User: The target is an ANTAR domain-containing protein from Methylobacteriaceae: MRAEQADHDIFEMLLRRTITESVIKGLDHGISGATDLVARLRHYARRARQEQLSPQTLQVIASARRLLGDRPGTRLAS

The starting antibody Fv, with heavy (HC) and light (LC) chains each numbered sequentially, is: VH: QVQLVQSGAEVKKPGASVKVSCKASGYTFTDYLMHWVRQAPGQGLEWMGYIYPGNGHTKYNEKFKGKATMTSDTSASTAYMELSSLRSDDTAVYYCARHLQHYGPLGYWGQGTTVTVSS VL: DIVMTQSPSTLSASVGDRVTITCKASQSIDFELAWYQQKPGKAPKLLISDATTLQSGVPSRFSGSGSGTEFTLTISSLQPDDFATYFCQQYFRLPATFGQGTKLEIK

Predicted starting complex, target first:
């Protein structure tokens, strides 16, 4: 029980850090173009809802998408 | 520059234990997971588990529970992995590795520590 | 556990050839796949992250493609320095798992 929760807490914390770092340092963290980062954030948002991750994690993902100009329903160019 | 430097090769007899070290430099040790990966001779790579030095939490691949124990010393920026009750099939190269970022692929690897278990 | 299956296990090719190595996941891992190169006696080196993102310092002849369950690593014009074993790895779910490796032998 506590081991499973601790695993999720660490995963969520590290995911939030990765997202925050990528946004703060722009596009130079090995992700090419804003389109690629937005696609990854949309993936993380879907996964976060499916796995019922915390509201804090959902909010970090949503804030990152807004800062990058991603709006609901916007199609990604590839 | 991120650098992971592992302890030297070990030769052990069955039933012994070995403790491999991985000294980290060039980054904040407590902010990142440290992973351990095994490679038996002529074989592929197996993820063994990780430690989060920030709070000491560990996650083990079920295959290695009871075999491996992962610890860290934050004052020395060093991660450790101890293998107990060694058998000949524990002969392998053991790597420590860190994510490129905080999650995702493993971008930084130690040089590997060869552990040889022979009768 | 997510099983990663590489093909072929061994590949012989000549300098200048186009080489393709395939990695299949037993379930969708979206884009959370890395490719590593390993030379004898050395640690693995990260070549490609997130299925398609080429790492800094990796020659442009390397490329990655795919998503979901099927992924490829392509070397567009094989060079002598590319003799190595290549591994894919998923980081979508723990335990992280690697493909069994593809040994690339240069004729």
């Amino acid at each position: 029980m506590r081991a499973e929760q601790a695993d999720h807490d660490i995963f969520e914390m590290l995911l939030r850090r990765t997202i925050t770092e990528s946004v703060i340092k722009g596009l130079d963290h090995g992700i090419s173009g804003a389109t690629d980062l937005v696609a990854r954030l949309r993936h993380y948002a879907r996964r976060a809802r499916q796995e019922q991750l915390s509201p804090q994690t959902l909010q970090v993902i949503a804030s990152a998408r807004r800062l990058l100009g991603d709006r609901p329903g916007t199609r990604l160019a590839s | 520059q991120v650098q992971l430097v592992q302890s030297g090769a070990e030769v052990k007899k069955p039933g012994a234990s070995v403790k491999v070290s991985c000294k980290a430099s060039g980054y904040t040790f407590t902010d990142y997971l440290m992973h351990w990966v095994r490679q038996a001779p002529g074989q592929g790579l197996e993820w063994m588990g990780y430690i989060y030095p920030g709070n000491g939490h560990t996650k083990y691949n079920e295959k290695f529970k009871g075999k491996a124990t992962m610890t860290s010393d934050t004052s020395a920026s060093t991660a450790y992995m101890e293998l107990s009750s060694l058998r000949s099939d524990d002969t392998a190269v053991y790597y420590c590795a860190r994510h490129l970022q905080h999650y995702g692929p493993l971008g930084y690897w130690g040089q590997g520590t060869t552990v040889t278990v022979s009768s | 556990d997510i099983v990663m299956t590489q093909s072929p296990s061994t590949l012989s090719a000549s300098v200048g050839d186009r080489v393709t190595i395939t990695c299949k996941a037993s379930q969708s891992i979206d884009f959370e796949l890395a490719w590593y190169q390993q030379k004898p006696g050395k640690a693995p080196k990260l070549l490609i992250s997130d299925a398609t993102t080429l790492q800094s310092g990796v020659p442009s002849r390397f490329s990655g493609s795919g998503s979901g369950t099927e992924f490829t690593l392509t070397i567009s014009s094989l060079q002598p320095d590319d003799f190595a074993t290549y591994f894919c790895q998923q980081y979508f779910r723990l335990p992280a798992t690697f493909g069994q490796g593809t040994k690339l032998e240069i004729k």

Reply: All structures and binding effects here are computed estimates that still need experimental testing.

User: The first mutant has HC His57→Trp, HC His102→Phe and LC Phe92→Gly. On the target, HC His57 touches Ala6 and Ile10 and hydrogen-bonds to Asp7, HC His102 touches Leu14 and Arg17, and LC Phe92 rests against Arg47. Would it lose grip?

Reply: Yes, its predicted grip loosens. HC Phe102 adds contact with target Glu21 and a backbone hydrogen bond to Thr18, but HC Trp57 loses the Asp7 bond, and LC Gly92 keeps only a backbone bond to Arg47. The losses probably outweigh the gains.

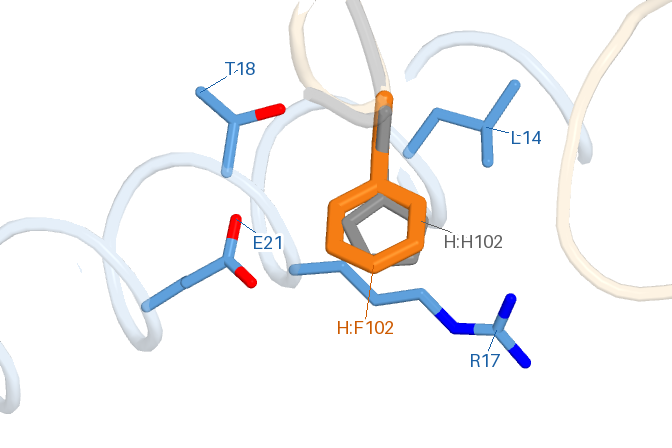
HC His102→Phe near Leu14, Arg17, Thr18 and Glu21, with the old side chain gray, the new one orange and target residues blue. These views use one predicted model apiece and draw its polar contacts as dashes; the text follows the consensus of the predictions, so the two can differ.

User: Next are HC Tyr52→Gln and LC Phe92→Trp. The tyrosine touches target Ile10 and Met13 and hydrogen-bonds to Arg17, while the phenylalanine meets Arg47. Do these reduce binding?

Reply: Yes, predicted binding falls sharply. No reliable complex emerges, so the new contacts are unknown. Losing the tyrosine ring from a hydrophobic patch is a plausible cause, but the tryptophan may contribute.

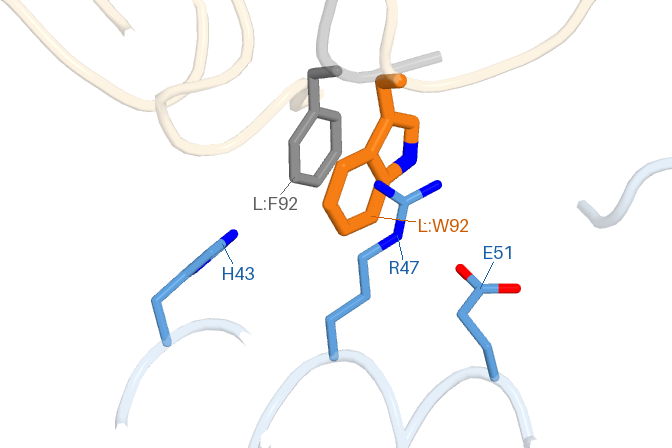
LC Phe92→Trp beside target His43, Arg47 and Glu51.

User: HC Gln101 lies against target Thr18 and hydrogen-bonds to Ser22. After HC Gln101→Pro alone, does the antibody attach better?

Reply: No, it is predicted to attach far less well, with no dependable placement. Proline lacks the amide that reaches target Ser22 and restricts the backbone, so it may also distort this CDR-H3 loop.

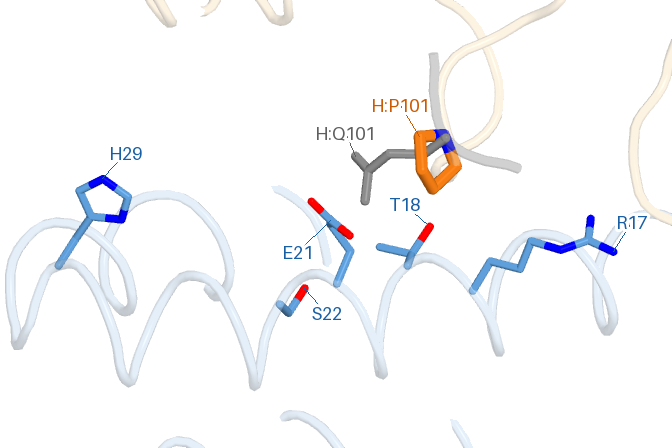
HC Gln101→Pro near target Thr18, Glu21 and Ser22.

User: LC Asp30 touches and hydrogen-bonds to target His43, LC Phe92 contacts Arg47, and LC Arg93 sits near Arg47 while salt-bridging Glu51. Are LC Asp30→Thr, Phe92→Met and Arg93→Asn together likely to be harmful?

Reply: No, they are predicted to be roughly neutral, and the starting design remains the current lead. LC Thr30 still touches target His43 without the hydrogen bond, LC Met92 keeps the backbone bond to Arg47, and LC Asn93 only grazes Arg47. Relief of arginine-arginine repulsion may offset the lost salt bridge.

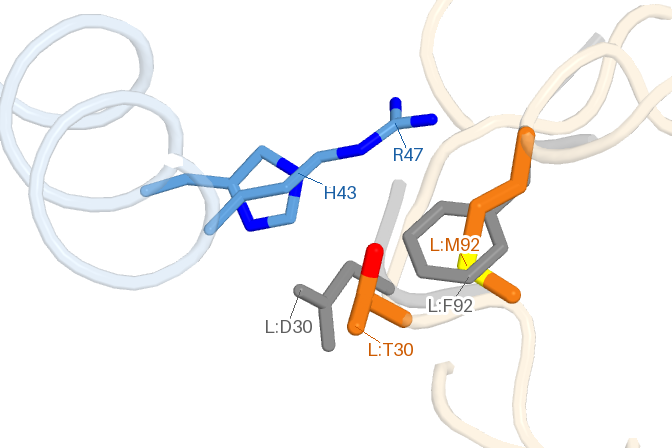
LC Asp30→Thr and Phe92→Met beside target His43 and Arg47.

User: Consider HC Leu33→Trp, HC Tyr103→Trp and LC Asp50→Trp. The leucine touches target Leu14, the tyrosine touches Phe11 and bonds to Thr18 and Arg47, and the aspartate salt-bridges Arg40. Would this mutant lose grip?

Reply: Yes, its modelled grip loosens greatly, and its position becomes uncertain. Three bulky rings may overcrowd the interface, and the charge pairing with target Arg40 is removed, but no single change can be blamed.

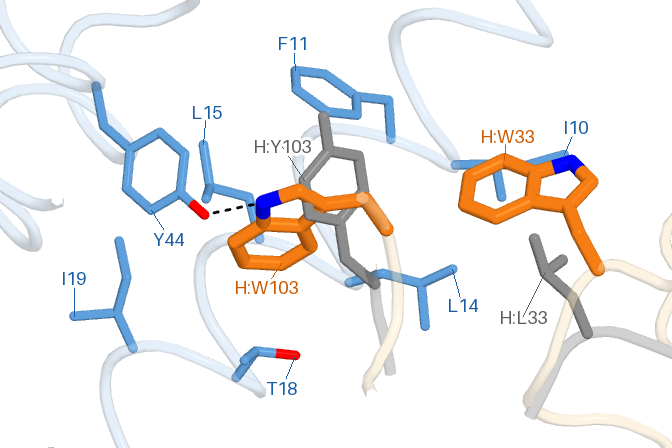
HC Tyr103→Trp and Leu33→Trp near target Phe11, Leu14 and Thr18.

User: LC Asp30 and Glu32 both hydrogen-bond to target His43, and the glutamate also salt-bridges Arg47. Does LC Asp30→Ser with LC Glu32→Tyr reduce binding?

Reply: Yes, computed binding drops steeply. There is no trustworthy structure to explain why. Both changes alter partners of target His43, and this mutant cannot separate their effects.

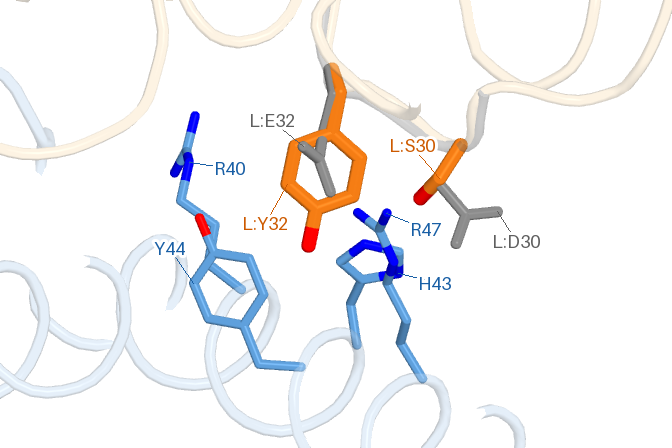
LC Glu32→Tyr and Asp30→Ser, overlaid on the earlier design's pose, near target His43, Tyr44 and Arg47.

User: Now take HC Tyr50→Trp, HC Tyr103→Phe and LC Asp30→Ser. HC Tyr50 grazes target Asp7, HC Tyr103 contacts Phe11, Thr18 and Arg47, and LC Asp30 meets His43. Does this attach better?

Reply: No, it is expected to attach much less well, and its contacts cannot be read reliably. Phenylalanine has no hydroxyl to offer target Arg47, though either of the other changes could matter as much.

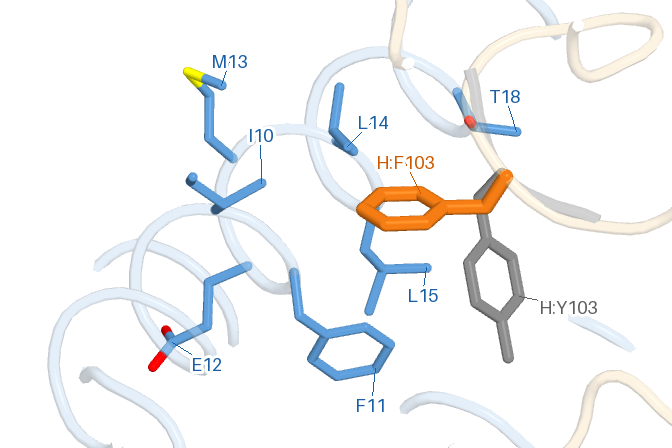
HC Tyr103→Phe, overlaid on the earlier design's pose, near target Phe11, Leu14 and Thr18.

User: HC Asp31 makes a backbone hydrogen bond to target Arg17, and LC Phe31 lies against Arg40 and His43. Is HC Asp31→Asn with LC Phe31→Trp likely to be harmful?

Reply: Yes, very harmful in the prediction, which finds no convincing complex. A backbone bond should survive a similarly sized side chain, so tryptophan's bulk is suspect, although losing negative charge near target Arg17 could also hurt.

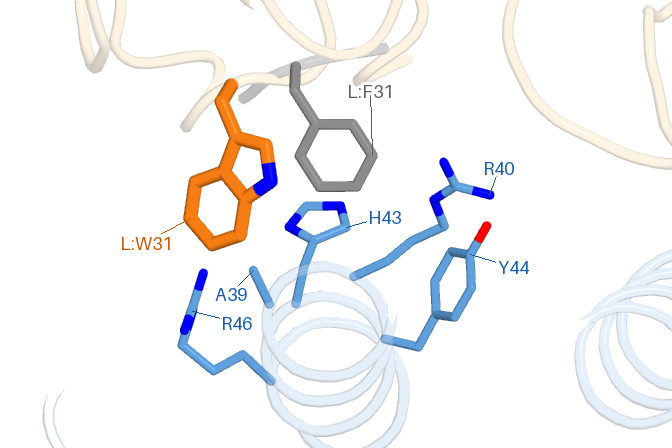
LC Phe31→Trp beside target Arg40, His43 and Tyr44.

User: Suppose LC Phe31→Trp comes instead with LC Glu32→Asp, shortening the side chain that reaches target His43 and Arg47. Would that mutant lose grip?

Reply: Yes, its predicted grip is far looser, again without a settled placement. Both mutants carrying LC Trp31 fare badly, suggesting that the larger ring fits poorly, but neither tests it alone.

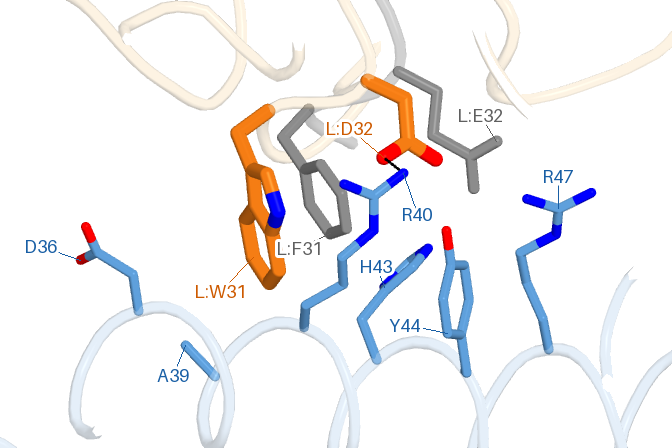
LC Phe31→Trp and Glu32→Asp near target Arg40, His43 and Arg47.

User: LC Phe92 rests against target Arg47 and makes a backbone bond to it. Does LC Phe92→Arg alone reduce binding?

Reply: No, it increases predicted binding, and this mutant becomes the current lead. LC Arg92 keeps both interactions and adds a salt bridge to target Glu51, while HC Gln101 gains a hydrogen bond to the backbone of target Thr18. Arginine's long chain can apparently replace the ring's packing, and the new charge pair probably outweighs repulsion from target Arg47.

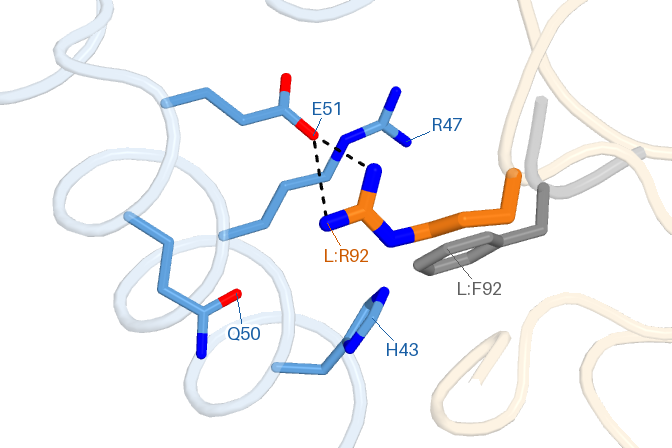
LC Phe92→Arg beside target Arg47, Gln50 and Glu51.

User: On that lead come HC Gln101→Pro, LC Thr53→Ile and LC Arg92→Asn. The glutamine bonds to target Thr18 and Ser22, the threonine brushes Asp36 and Arg40, and the arginine engages Arg47 and Glu51. Does the antibody attach better?

Reply: No, it is predicted to attach far less well, with no clear binding arrangement. The proline was damaging alone and may suffice to explain this. Giving up the salt bridge to target Glu51 could add to the cost.

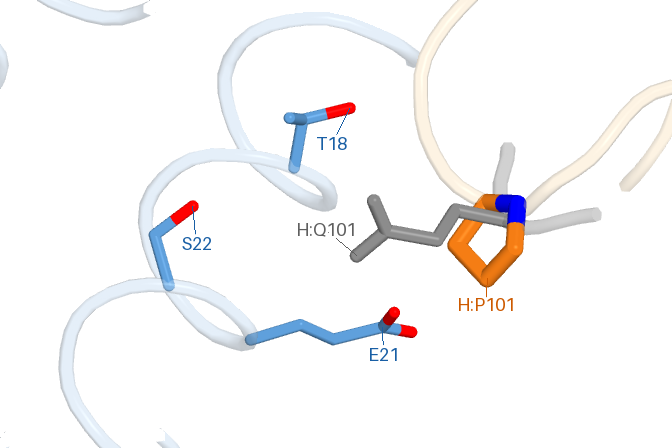
HC Gln101→Pro beside target Thr18, Glu21 and Ser22.

User: HC Leu33 touches target Leu14, while LC Glu32 touches and bonds to His43 and salt-bridges Arg47. Is HC Leu33→Val with LC Glu32→Tyr likely to be harmful?

Reply: No, the pair is predicted to be beneficial, and both join the current lead. HC Val33 still touches target Leu14. LC Tyr32 hydrogen-bonds to target His43 and Arg47 and lies against both, plus Tyr44. Elsewhere, HC Tyr50 gains contact with target Ile10 and HC Tyr103 with Leu14. Lost are the backbone bonds linking HC Gln101 to Thr18 and LC Arg92 to Arg47, and LC Asp50's packing against Arg40.

A ring with a polar tip may suit this patch better than a charge does, though the valine may share the credit. The result also casts suspicion on LC Ser30 in the earlier pairing with this tyrosine.

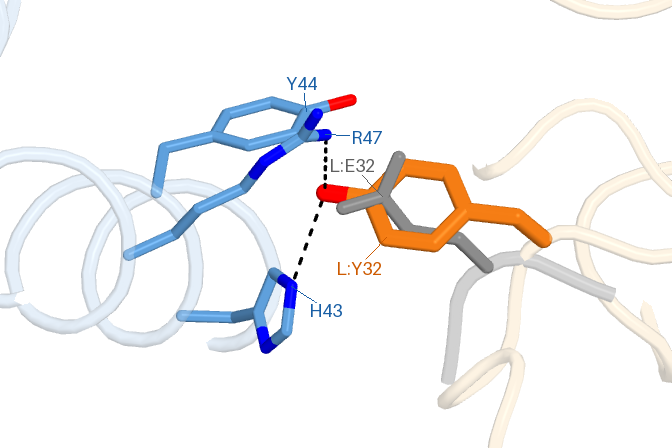
LC Glu32→Tyr beside target His43, Tyr44 and Arg47.

User: LC Asp30 now simply rests against target His43. With LC Asp30→Ser alone, would the antibody lose grip?

Reply: Yes, its computed grip loosens greatly, leaving no credible complex. The serine may therefore have hurt both earlier mutants that carried it. Threonine was tolerated here alongside other changes, so lost charge is an incomplete explanation. Serine may be too small to support the contact or the loop, but one modest contact hardly explains so large a drop.

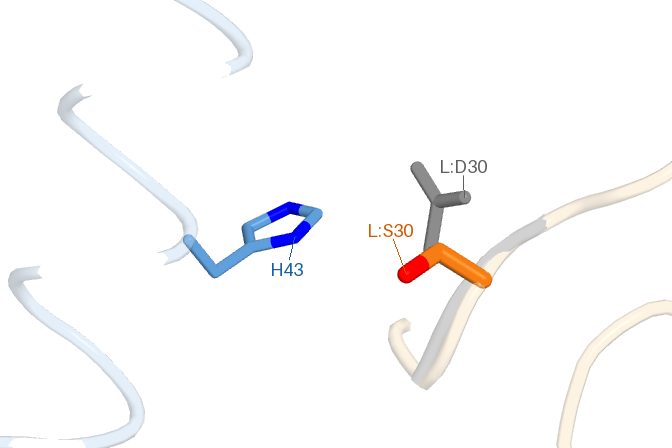
LC Asp30→Ser, overlaid on the earlier design's pose, beside target His43.

User: LC Tyr32→Glu and Arg92→Phe restore starting residues, accompanied by LC Ala96→Leu. The tyrosine contacts target His43, Tyr44 and Arg47, the arginine contacts Arg47 and Glu51, and the alanine has no steady partner. Do these reduce binding?

Reply: Yes, they greatly reduce predicted binding. LC Glu32 makes only a salt bridge to target Arg47. LC Phe92 touches Arg47 and regains the backbone bond, while LC Arg93 takes over the Glu51 bridge, close to Arg47's like charge. LC Asp50 regains packing against target Arg40, and LC Leu96 makes no lasting contact. Undoing the tyrosine and arginine probably costs most, though the leucine could act indirectly.

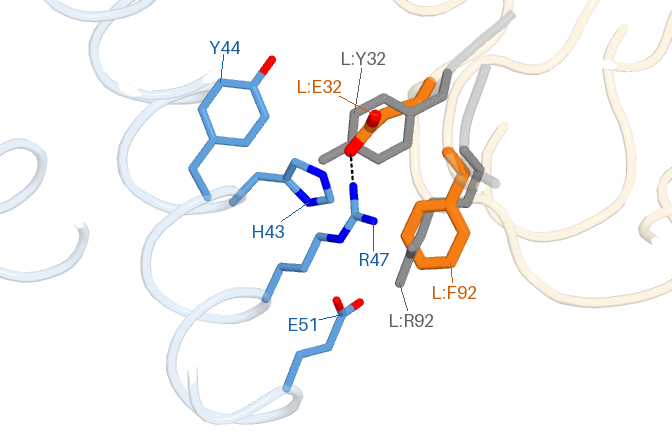
LC Tyr32→Glu and Arg92→Phe near target His43, Tyr44, Arg47 and Glu51.

User: Take HC Tyr52→Asn, HC Thr58→Glu and LC Thr52→Tyr. HC Tyr52 engages target Ile10, Met13 and Arg17, while HC Thr58 skims Asp7 and LC Thr52 skims Arg40. Does this mutant attach better?

Reply: No, modelled attachment is far weaker and its geometry unresolved. Once more, replacing HC Tyr52 with an amide accompanies a large loss, suggesting that the ring matters. A glutamate near target Asp7 might also be repelled.

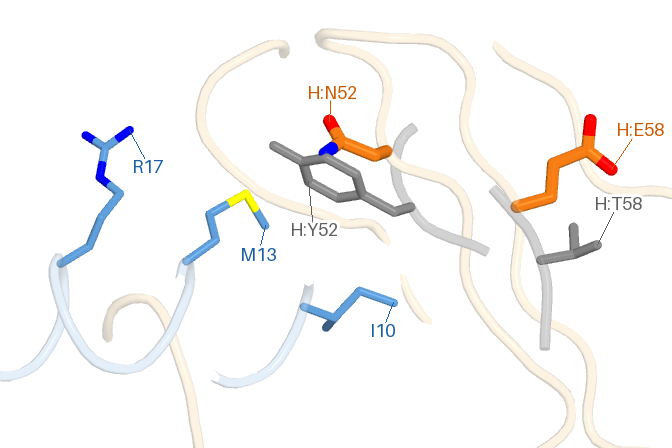
HC Tyr52→Asn and Thr58→Glu with target Ile10, Met13 and Arg17.

User: HC His57 touches target Ala6 and Ile10 and bonds to Asp7, LC Thr52 brushes Arg40, and LC Pro95 has no stable contact. Are HC His57→Tyr, LC Thr52→Ser and LC Pro95→Thr likely to be harmful?

Reply: No, they are predicted to help, and all three enter the current lead. HC Tyr57 lies along target Ala6, Asp7 and Ile10 and hydrogen-bonds to the backbone of Ala3. HC Tyr50 trades its Ile10 contact for a bond to Asp7, LC Arg92 recovers its backbone bond to Arg47, and LC Arg93 bonds to target His8.

Tyrosine's hydroxyl may give a reach that histidine and tryptophan lack. Neither new LC residue steadily touches the target, but removing the proline could reshape CDR-L3, so the credit stays shared.

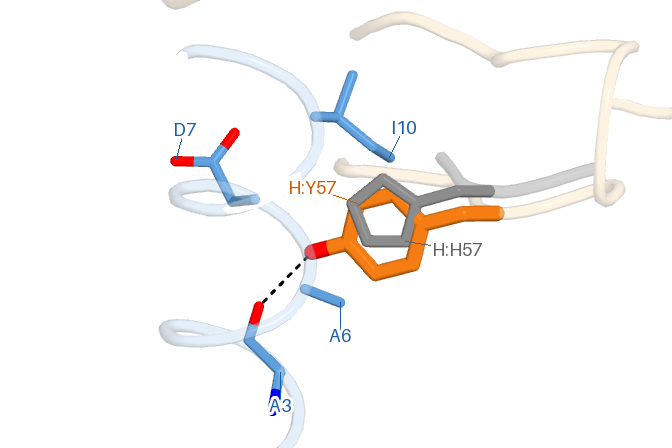
HC His57→Tyr beside target Ala3, Ala6, Asp7 and Ile10.

User: HC Asp31 has its backbone bond to target Arg17, HC Val33 touches Leu14, and LC Tyr32 engages His43, Tyr44 and Arg47. With HC Asp31→Gln, HC Val33→Trp and LC Tyr32→Ile, would the antibody lose grip?

Reply: Yes, its expected grip is much looser, and no pose can be trusted. Isoleucine cannot make tyrosine's side-chain hydrogen bonds, and tryptophan may crowd target Leu14, but the causes remain entangled.

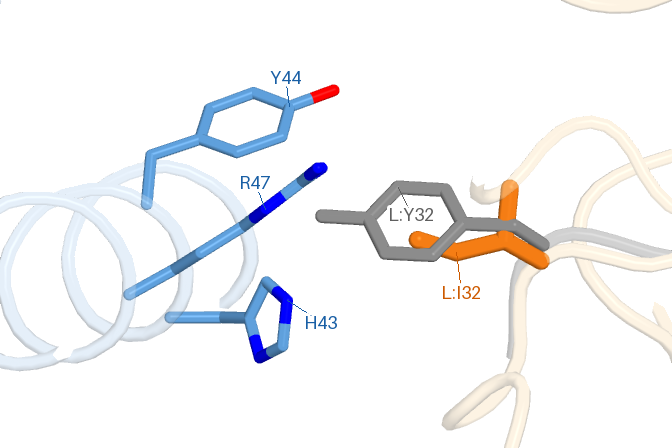
LC Tyr32→Ile, overlaid on the earlier design's pose, near target His43, Tyr44 and Arg47.

User: Which design comes out best overall?

Reply: It carries HC Leu33→Val and His57→Tyr with LC Glu32→Tyr, Thr52→Ser, Phe92→Arg and Pro95→Thr. It is predicted to bind far better than the start, with a confidently modelled interface. Its sequence is: VH: QVQLVQSGAEVKKPGASVKVSCKASGYTFTDYVMHWVRQAPGQGLEWMGYIYPGNGYTKYNEKFKGKATMTSDTSASTAYMELSSLRSDDTAVYYCARHLQHYGPLGYWGQGTTVTVSS VL: DIVMTQSPSTLSASVGDRVTITCKASQSIDFYLAWYQQKPGKAPKLLISDASTLQSGVPSRFSGSGSGTEFTLTISSLQPDDFATYFCQQYRRLTATFGQGTKLEIK

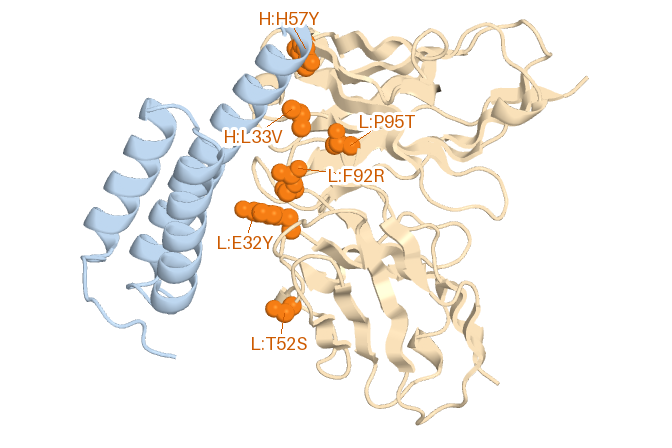
The whole final complex, with the target pale blue, the binder pale orange and side chains that differ from the start as orange spheres.

User: What does this target want from a binder?

Reply: Along the target's Ala3 to Ser22 stretch, the predictions favor tyrosines at HC 52, 57 and 103 to cover hydrophobic surface, and a modest aliphatic residue at HC 33 against Leu14. Polar partners flank them: HC Tyr50 and Lys59 for target Asp7, and HC Gln101 for Ser22.

Along the target's Arg40 to Glu51 stretch, they favor LC Phe31 and Tyr32 around His43, LC Asp50 opposite Arg40, and LC Arg92 reaching Glu51, the only gain shown by a lone change.

They disfavor proline at HC 101 and serine at LC 30, each damaging alone. On the weaker evidence of combined changes, they also disfavor tryptophan at HC 33 or LC 31 and amides at HC 52.